# Replacements in a minibinder against bacterial thymidine kinase

Target, bacterial thymidine kinase: MFSGKSEELIRRVRRAQIARQRVQVFKPALDDRYSRHLVASHDGSRLDAIPLHRSAEILEQLGEGVTVVAVDEAQFLDDRLPEIVQELADRGVRMVAAGLDMDFRGEPFGPMPRLLALAESVDKLQAICMVCGAPASRTQRLVNGEPAHYSDPIILVGAREVYEARCREHHVVPGKPQSTQPTQPTQSNDKRG

Starting binder: RTLYEEGMEEFNQLQVLAQQLKDKFGSDDAIEFVEGYKKDLNDPEGLKYMKALKEEFEEMLANGSPSDFEAFMRDLLNLKNIHIVVIQ

Predicted complex (target, then binder):
Amino acid sequence: MFSGKSEELIRRVRRAQIARQRVQVFKPALDDRYSRHLVASHDGSRLDAIPLHRSAEILEQLGEGVTVVAVDEAQFLDDRLPEIVQELADRGVRMVAAGLDMDFRGEPFGPMPRLLALAESVDKLQAICMVCGAPASRTQRLVNGEPAHYSDPIILVGAREVYEARCREHHVVPGKPQSTQPTQPTQSNDKRG
Amino acid sequence: RTLYEEGMEEFNQLQVLAQQLKDKFGSDDAIEFVEGYKKDLNDPEGLKYMKALKEEFEEMLANGSPSDFEAFMRDLLNLKNIHIVVIQ
């Protein structure tokens, strides 16, 4: 956790509760390192959360009278999430989704690009690069102390991976395709002279 | 002291803080929101939420920017929309 994402989600849910709104919180069921039914922050704040295996379960488990739905770790949910979020918003439910915009490779993460396009409001939280202290824009995955390879699975379960915040300059992904690279300029018979 | 009297004390403090927020940020939104608690003065949950709101108001007065205040009031007013919190 690099930018306090869970803390900000918890803060927003608390504000909705202060406004006397009925809130439901959901999260993907993929995180076995934490309680399956809690959203936790670094300061120990916690919320009860409903674990999801599929985005469609949000509609199946939506409580009566719920006016605010929060989704943590939205990047791990399937690509039906944006349409479900739109449907609930069209019904007048306030939707709050939190997650990473890019995976460890620096590539778009799951449903997040579509959610960003649909959102009326986007708050970007930035951590600090662990190498140089500049604002971080990347998630560095380290496996056994080494940068994870571009071809490694996006979702690791039970691995000894560690994540830390990095800026663009200090983000390392072995095997990541490079930008466009012309091998050399064409040098035809256009000169001499 | 009764629950009602304690609720009224918190409500009055919130009205003062809401006026200070109006003075700082130029908006009636906090005042309008606080008035909604008048019907909750003898409610233990209402008292709990008023104390939480007081903390948020004090933090906003001490450290909030105009954009922080706008986002804060958007959350409290529960506007129908889609909000995304993105981690970089």

All structures and outcomes here are computed predictions; no binding has been measured.

## 1. E56M

Binder Glu56, in helix 3, forms a salt bridge with target Arg15. The predicted effect of E56M is a decrease in binding. The mutant cannot be placed reliably on the target, plausibly because methionine cannot pair with the arginine's charge. The starting design remains the running best.

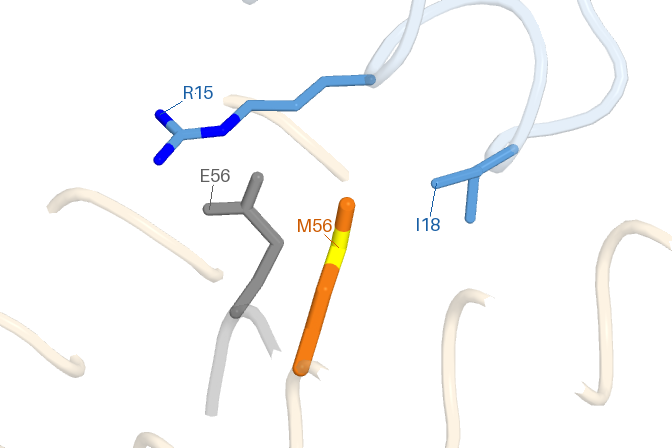
E56M near target Arg15 and Ile18, with the old side chain gray, the new one orange and target residues blue. Here and below, any dashes link polar atoms that lie close in one sampled model; only those that persist from model to model count as bonds in the text.

## 2. F72L and L76N

In binder helix 4, Phe72 rests against target Arg15, and Leu76 against Arg15 and Ile18. Against the running best, F72L with L76N is predicted to give a poorer binder. No dependable bound structure emerges. Reduced nonpolar surface may be responsible, but neither replacement is isolated, and both are dropped.

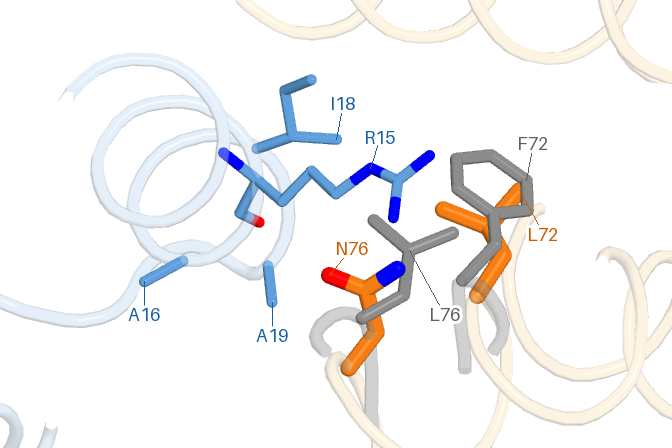
L76N and F72L near target Arg15 and Ile18.

## 3. F33L and Q88M

Binder Phe33, in helix 2, touches target Ile18 and Ala19; the binder's terminal Gln88 hydrogen-bonds to target Asp101 and the Leu125 backbone. Under F33L and Q88M, the interface is expected to become neither stronger nor weaker. The binder shifts, its Leu33 touching only target Ala19 and its Met88 meeting target Asp101, Leu116, Val122 and Lys124. Gains may offset losses, and neither replacement is kept.

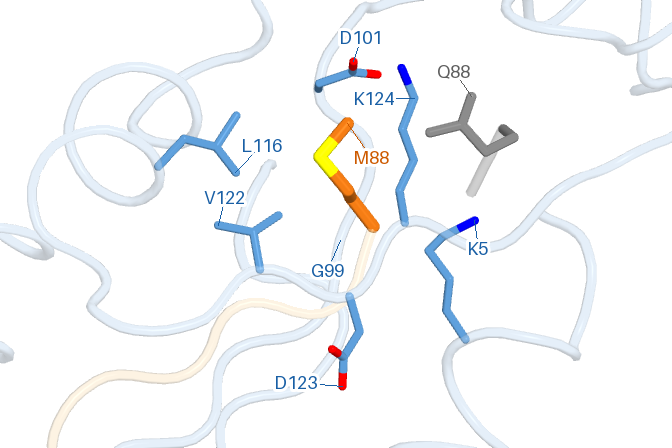
Q88M near target Asp101, Leu116 and Lys124, with the old binder superimposed on the new pose.

## 4. F72Y

F72Y adds a hydroxyl to the binder ring lying against target Arg15. Computed against the running best, binding is essentially flat. Tyrosine preserves that contact, which may explain the tolerance, although binder Glu56 loses its salt bridge to the same arginine. Phe72 stays.

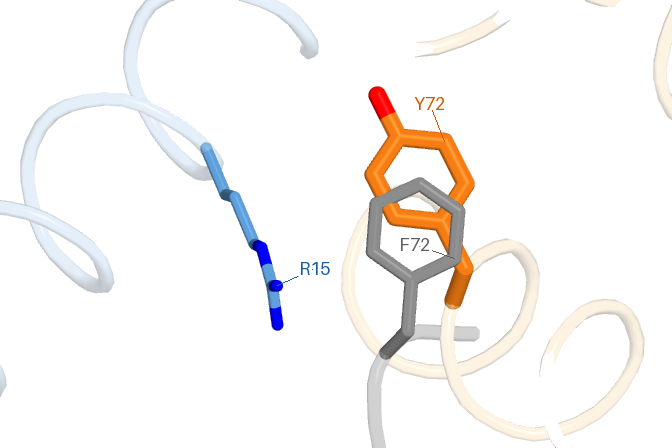
F72Y beside target Arg15.

## 5. H83D

His83, in the binder's strand, pairs its backbone with target Met95 and Ala97 and hydrogen-bonds to Ser121. The H83D mutant is predicted to bind better than the running best. Aspartate keeps the backbone pairing, touches target Val96 and forms a salt bridge with target Arg94, the likely source of the gain. This mutant becomes the running best.

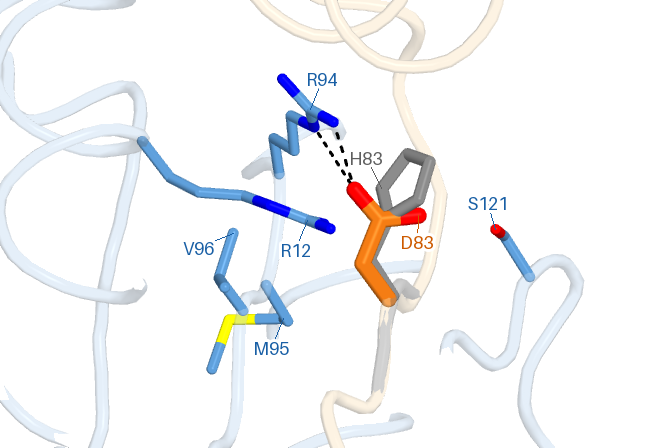
H83D among target Arg94, Met95, Val96 and Ser121.

## 6. D75Y and N81E

Binder Asp75, in helix 4, forms salt bridges with target Arg12, Arg15 and Arg94; binder loop residue Asn81 contacts target Met95 and Glu120. The modelled change in binding for D75Y with N81E is a decrease. Tyrosine still lies against the arginines but cannot balance their charge, and the new glutamate touches Arg94 without a salt bridge. Lost charge pairing is a plausible cause, though the replacements are not separated. Both are dropped.

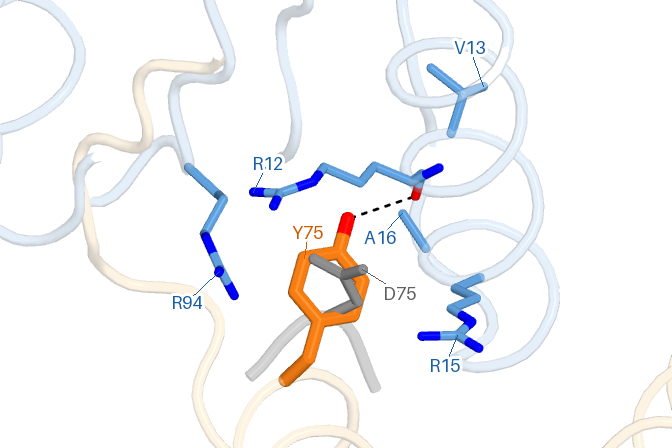
D75Y near target Arg12, Arg15 and Arg94.

## 7. Y37T

Binder Tyr37, in helix 2, hydrogen-bonds to the backbone of target Ile18. Against the running best, Y37T is predicted to leave binding about unchanged. The shorter threonine makes no lasting contact with the target, suggesting that this hydrogen bond is dispensable. The replacement is not carried forward.

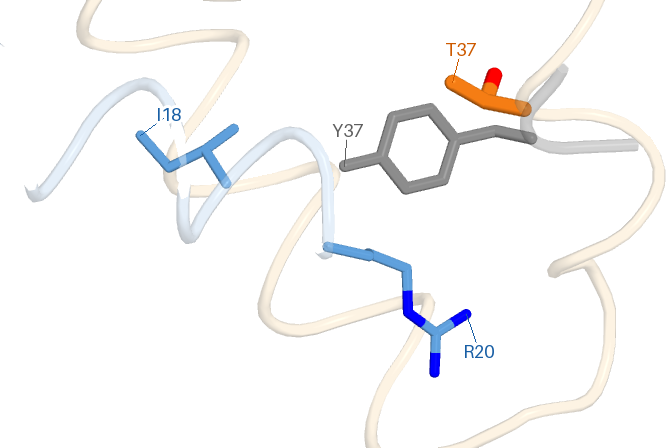
Y37T near target Ile18 and Arg20.

## 8. M60R and R74M

Binder Met60, in helix 3, grazes target Arg15. Binder Arg74, in helix 4, forms a salt bridge with target Asp123 and a backbone hydrogen bond with the like-charged Arg94. Under M60R and R74M, the interface is expected to weaken. Binder Arg60 brings positive charge close to target Arg15, while Met74 loses the salt bridge. Either could contribute, and neither is kept.

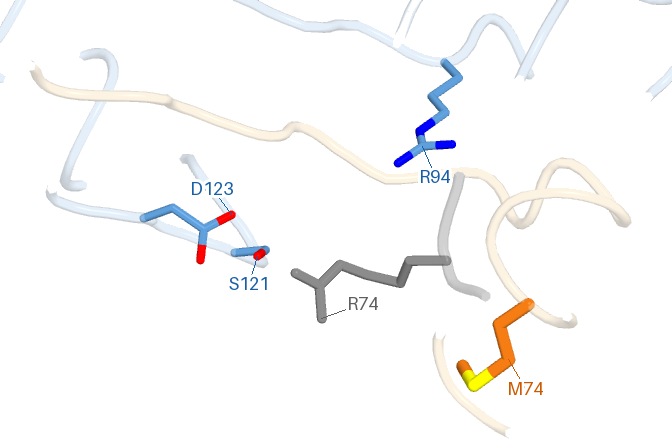
R74M near target Arg94, Ser121 and Asp123.

## 9. F72Y and R74M

This mutant alters binder Phe72, which touches target Arg15, and binder Arg74, the partner of target Asp123. The computed outcome is negative for binding. Tyrosine maintains the packing, but methionine disengages, and binder Asn78 loses target Gln21. Because F72Y alone is neutral in an earlier background, R74M is the likelier cause. The running best stands.

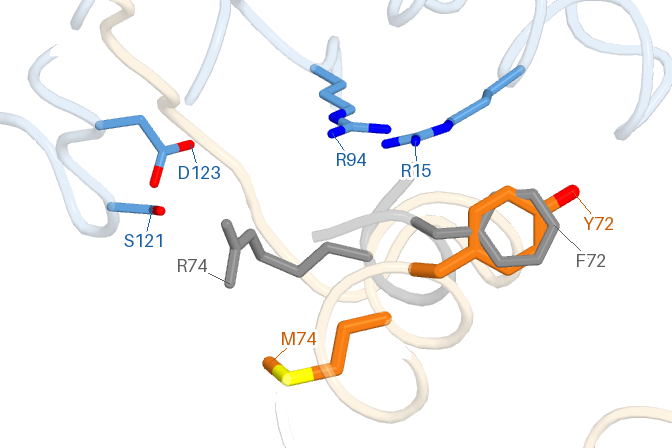
R74M and F72Y near target Arg15, Arg94 and Asp123.

## 10. Q88Y

In the running best, binder Gln88 hydrogen-bonds to target Asp101 and Thr139 and pairs with the backbones of Leu125 and Ala127. The Q88Y mutant is predicted to bind about as well as the running best. Tyrosine keeps the Asp101 bond and loses the others, suggesting a tolerant terminus. Gln88 stays.

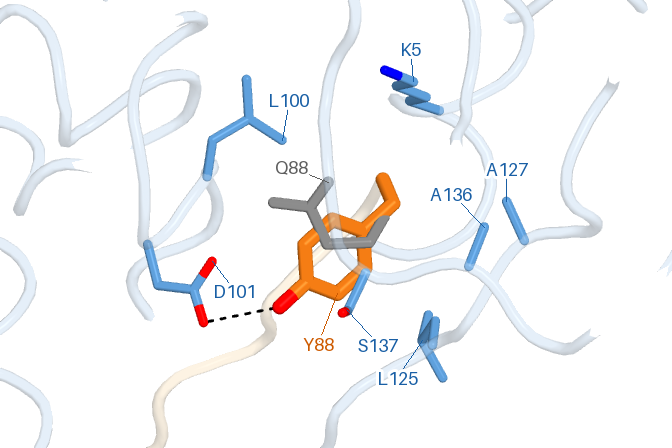
Q88Y near target Asp101, Leu125 and Ser137.

## 11. E56V

Binder Glu56 now forms salt bridges with target Arg14 and Arg15. The predicted effect of E56V is a large decrease in binding. As with methionine, the binder's placement becomes uncertain. Both replacements remove the negative charge, and β-branched valine may also destabilize the helix. Glu56 is retained.

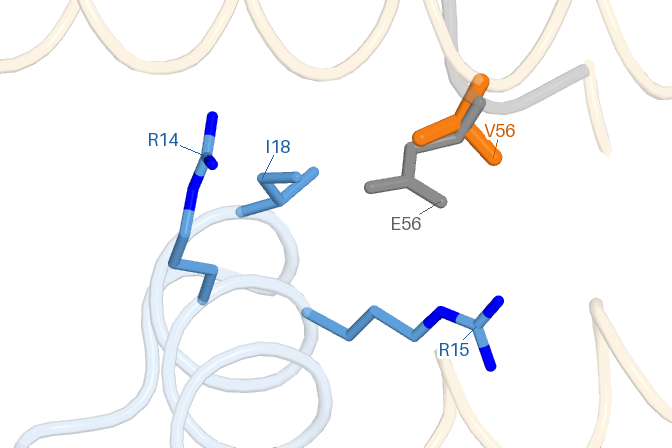
E56V near target Arg14, Arg15 and Ile18.

## 12. I87M

Ile87, ending the binder's strand, touches target Lys5 and Leu125 and pairs with the Gly99 backbone. I87M is predicted to leave the binder on a par with the running best. Methionine keeps the backbone bond but reaches target Phe2, Ser3 and Leu100 instead, apparently an even exchange. It is not adopted.

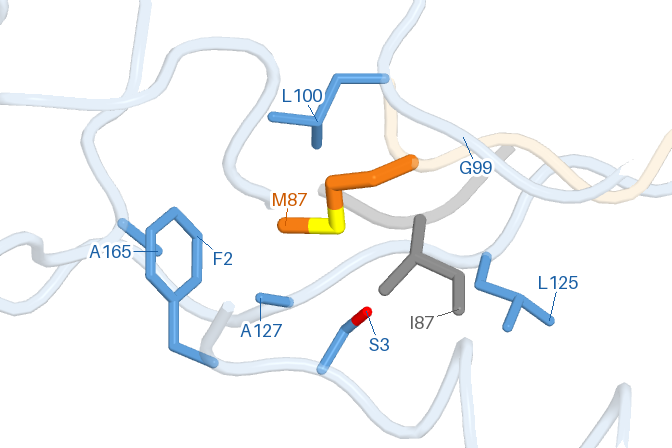
I87M among target Phe2, Ser3, Leu100 and Leu125.

## 13. F72M and I87S

Binder Phe72 lies against target Arg15, and binder Ile87 against target Lys5 and Leu125. Under F72M and I87S, the interface is expected to become much stronger. Both keep those partners, and serine adds hydrogen bonds to target Ser3 and the Asp101 backbone, although binder Gln88 loses its bonds to target Asp101 and Leu125. Flexible packing and extended strand pairing may both help, but their shares are unresolved. This mutant becomes the running best.

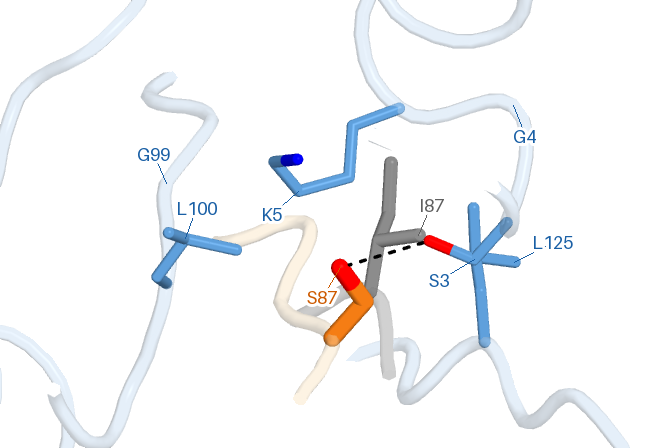
I87S among target Ser3, Lys5, Gly99 and Leu125.

## 14. M72Y

M72Y puts an aromatic ring where binder Met72 touches target Arg15. Computed against the running best, the outcome is strongly negative for binding. Tyrosine still touches the arginine, but binder Glu56 loses its salt bridge there. Methionine may accommodate that pair better, although the same loss is tolerated in mutant 4, so contacts give an incomplete explanation. Met72 stays.

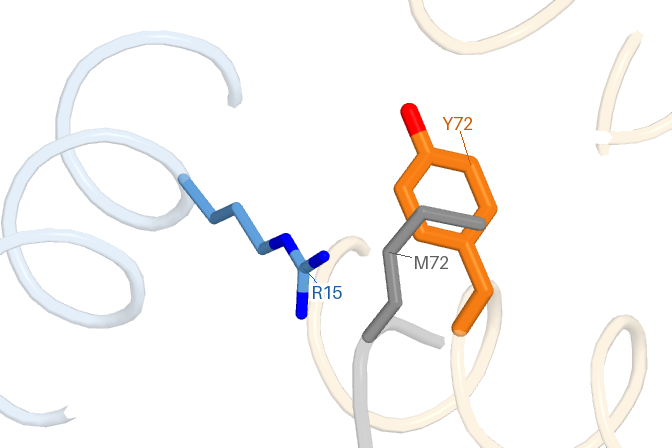
M72Y beside target Arg15.

## 15. M72F and N81D

Binder Met72 contacts target Arg15, while binder Asn81 hydrogen-bonds to target Arg94 and touches Glu120. The double mutant is predicted to bind worse than the running best. Phenylalanine keeps the packing, but aspartate loses the Arg94 bond and sets a negative charge beside Glu120. Salt bridges to target Arg12 and Asp123 also disappear. Repulsion, the rigid ring or both may be responsible, and neither replacement is kept.

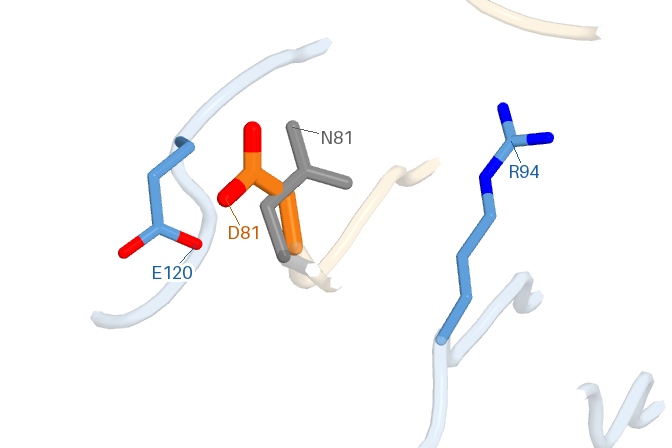
N81D near target Arg94 and Glu120.

## 16. R74P and D83L

Binder Arg74 engages target Ser121 and Asp123, and binder Asp83 forms salt bridges with target Arg12 and Arg94. The modelled change in binding for R74P with D83L is a decrease. Proline only brushes Arg94, while leucine keeps the backbone pairing and touches target Arg12, Val96 and Ser121. Lost salt bridges at either position, or helix distortion by proline, could account for this. Both are dropped.

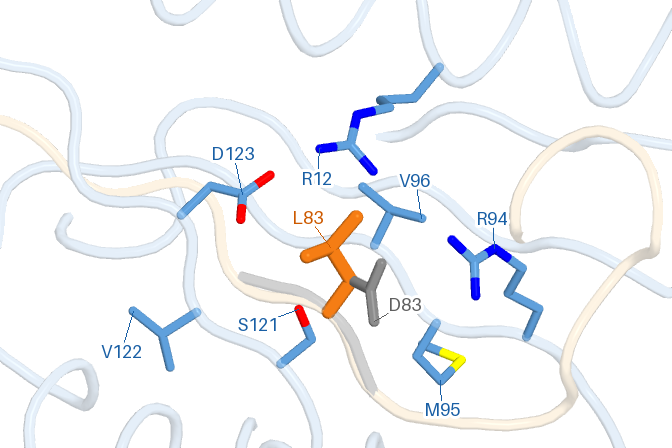
D83L among target Arg12, Arg94, Val96 and Ser121.

## 17. L76F and I84N

Binder Leu76 touches target Arg15 and Ile18, and binder strand residue Ile84 nestles against target Leu115, Leu116 and Ala119. Against the running best, L76F with I84N is predicted to give a poorer binder. Phenylalanine retains its partners, whereas asparagine keeps only the backbone bonds. A polar side chain probably suits this hydrophobic patch poorly, though L76F may contribute. Neither is adopted.

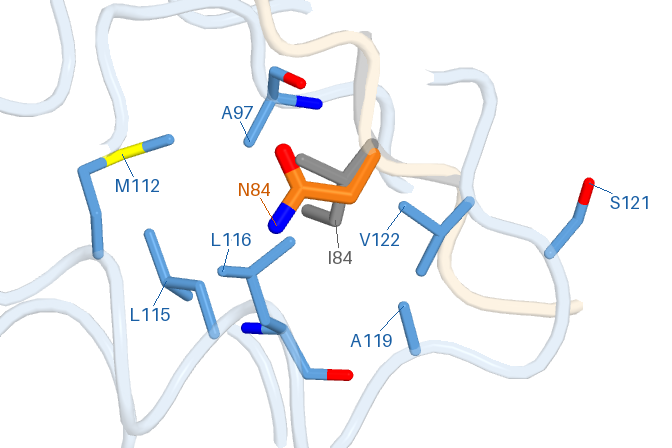
I84N near target Leu115, Leu116 and Ala119.

## 18. Y37M

Binder Tyr37 still hydrogen-bonds to the backbone of target Ile18. Under Y37M, the interface is expected to strengthen. Methionine, like the threonine that left predicted binding unchanged, has no persistent target contact, so contacts do not explain the gain. This mutant becomes the running best.

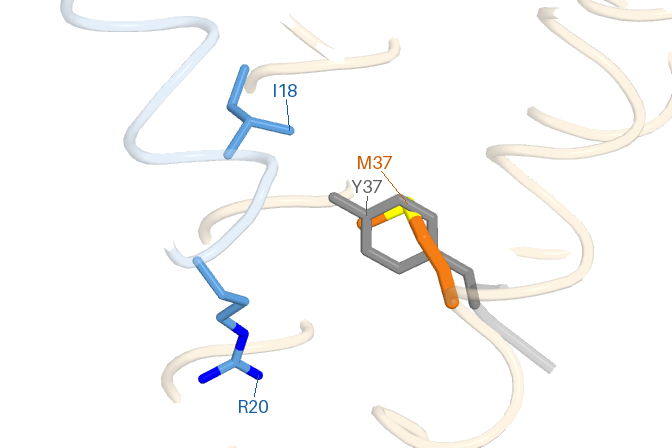
Y37M near target Ile18 and Arg20.

## What the predictions favor

The overall best design carries Y37M, F72M, H83D and I87S. It is predicted to bind far better than the start, with a confidently modelled interface.

Final binder: RTLYEEGMEEFNQLQVLAQQLKDKFGSDDAIEFVEGMKKDLNDPEGLKYMKALKEEFEEMLANGSPSDFEAMMRDLLNLKNIDIVVSQ

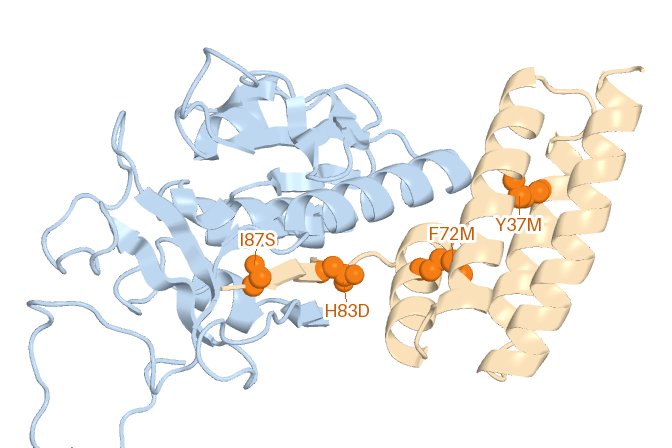
The final complex, with the target pale blue, the binder pale orange and side chains that differ from the start as orange spheres.

The predictions favor acidic residues at binder positions 56, 75 and 83, facing the target's cluster of Arg12, Arg15 and Arg94. Single replacements support this at 56 and 83. Binder Arg74 appears useful opposite target Asp123, and binder Phe33, Tyr49, Ala52, Leu53 and Leu76 supply nonpolar packing around target Ile18. Methionine is favored at binder positions 37 and 72.

Binder residues 82–87 form a strand that pairs with target backbone on both sides. The models favor keeping its hydrophobic side chains, such as Ile84 against target Leu115 and Leu116, with a small polar serine at 87 in combination with Met72. Binder position 88 appears tolerant.

The clearest things to avoid in the binder are a nonpolar residue at 56 and tyrosine in place of Met72. Paired replacements suggest, less firmly, avoiding positive charge at 60, negative charge at 81, polar residues at 76 or 84, and loss of charge at 74, 75 or 83.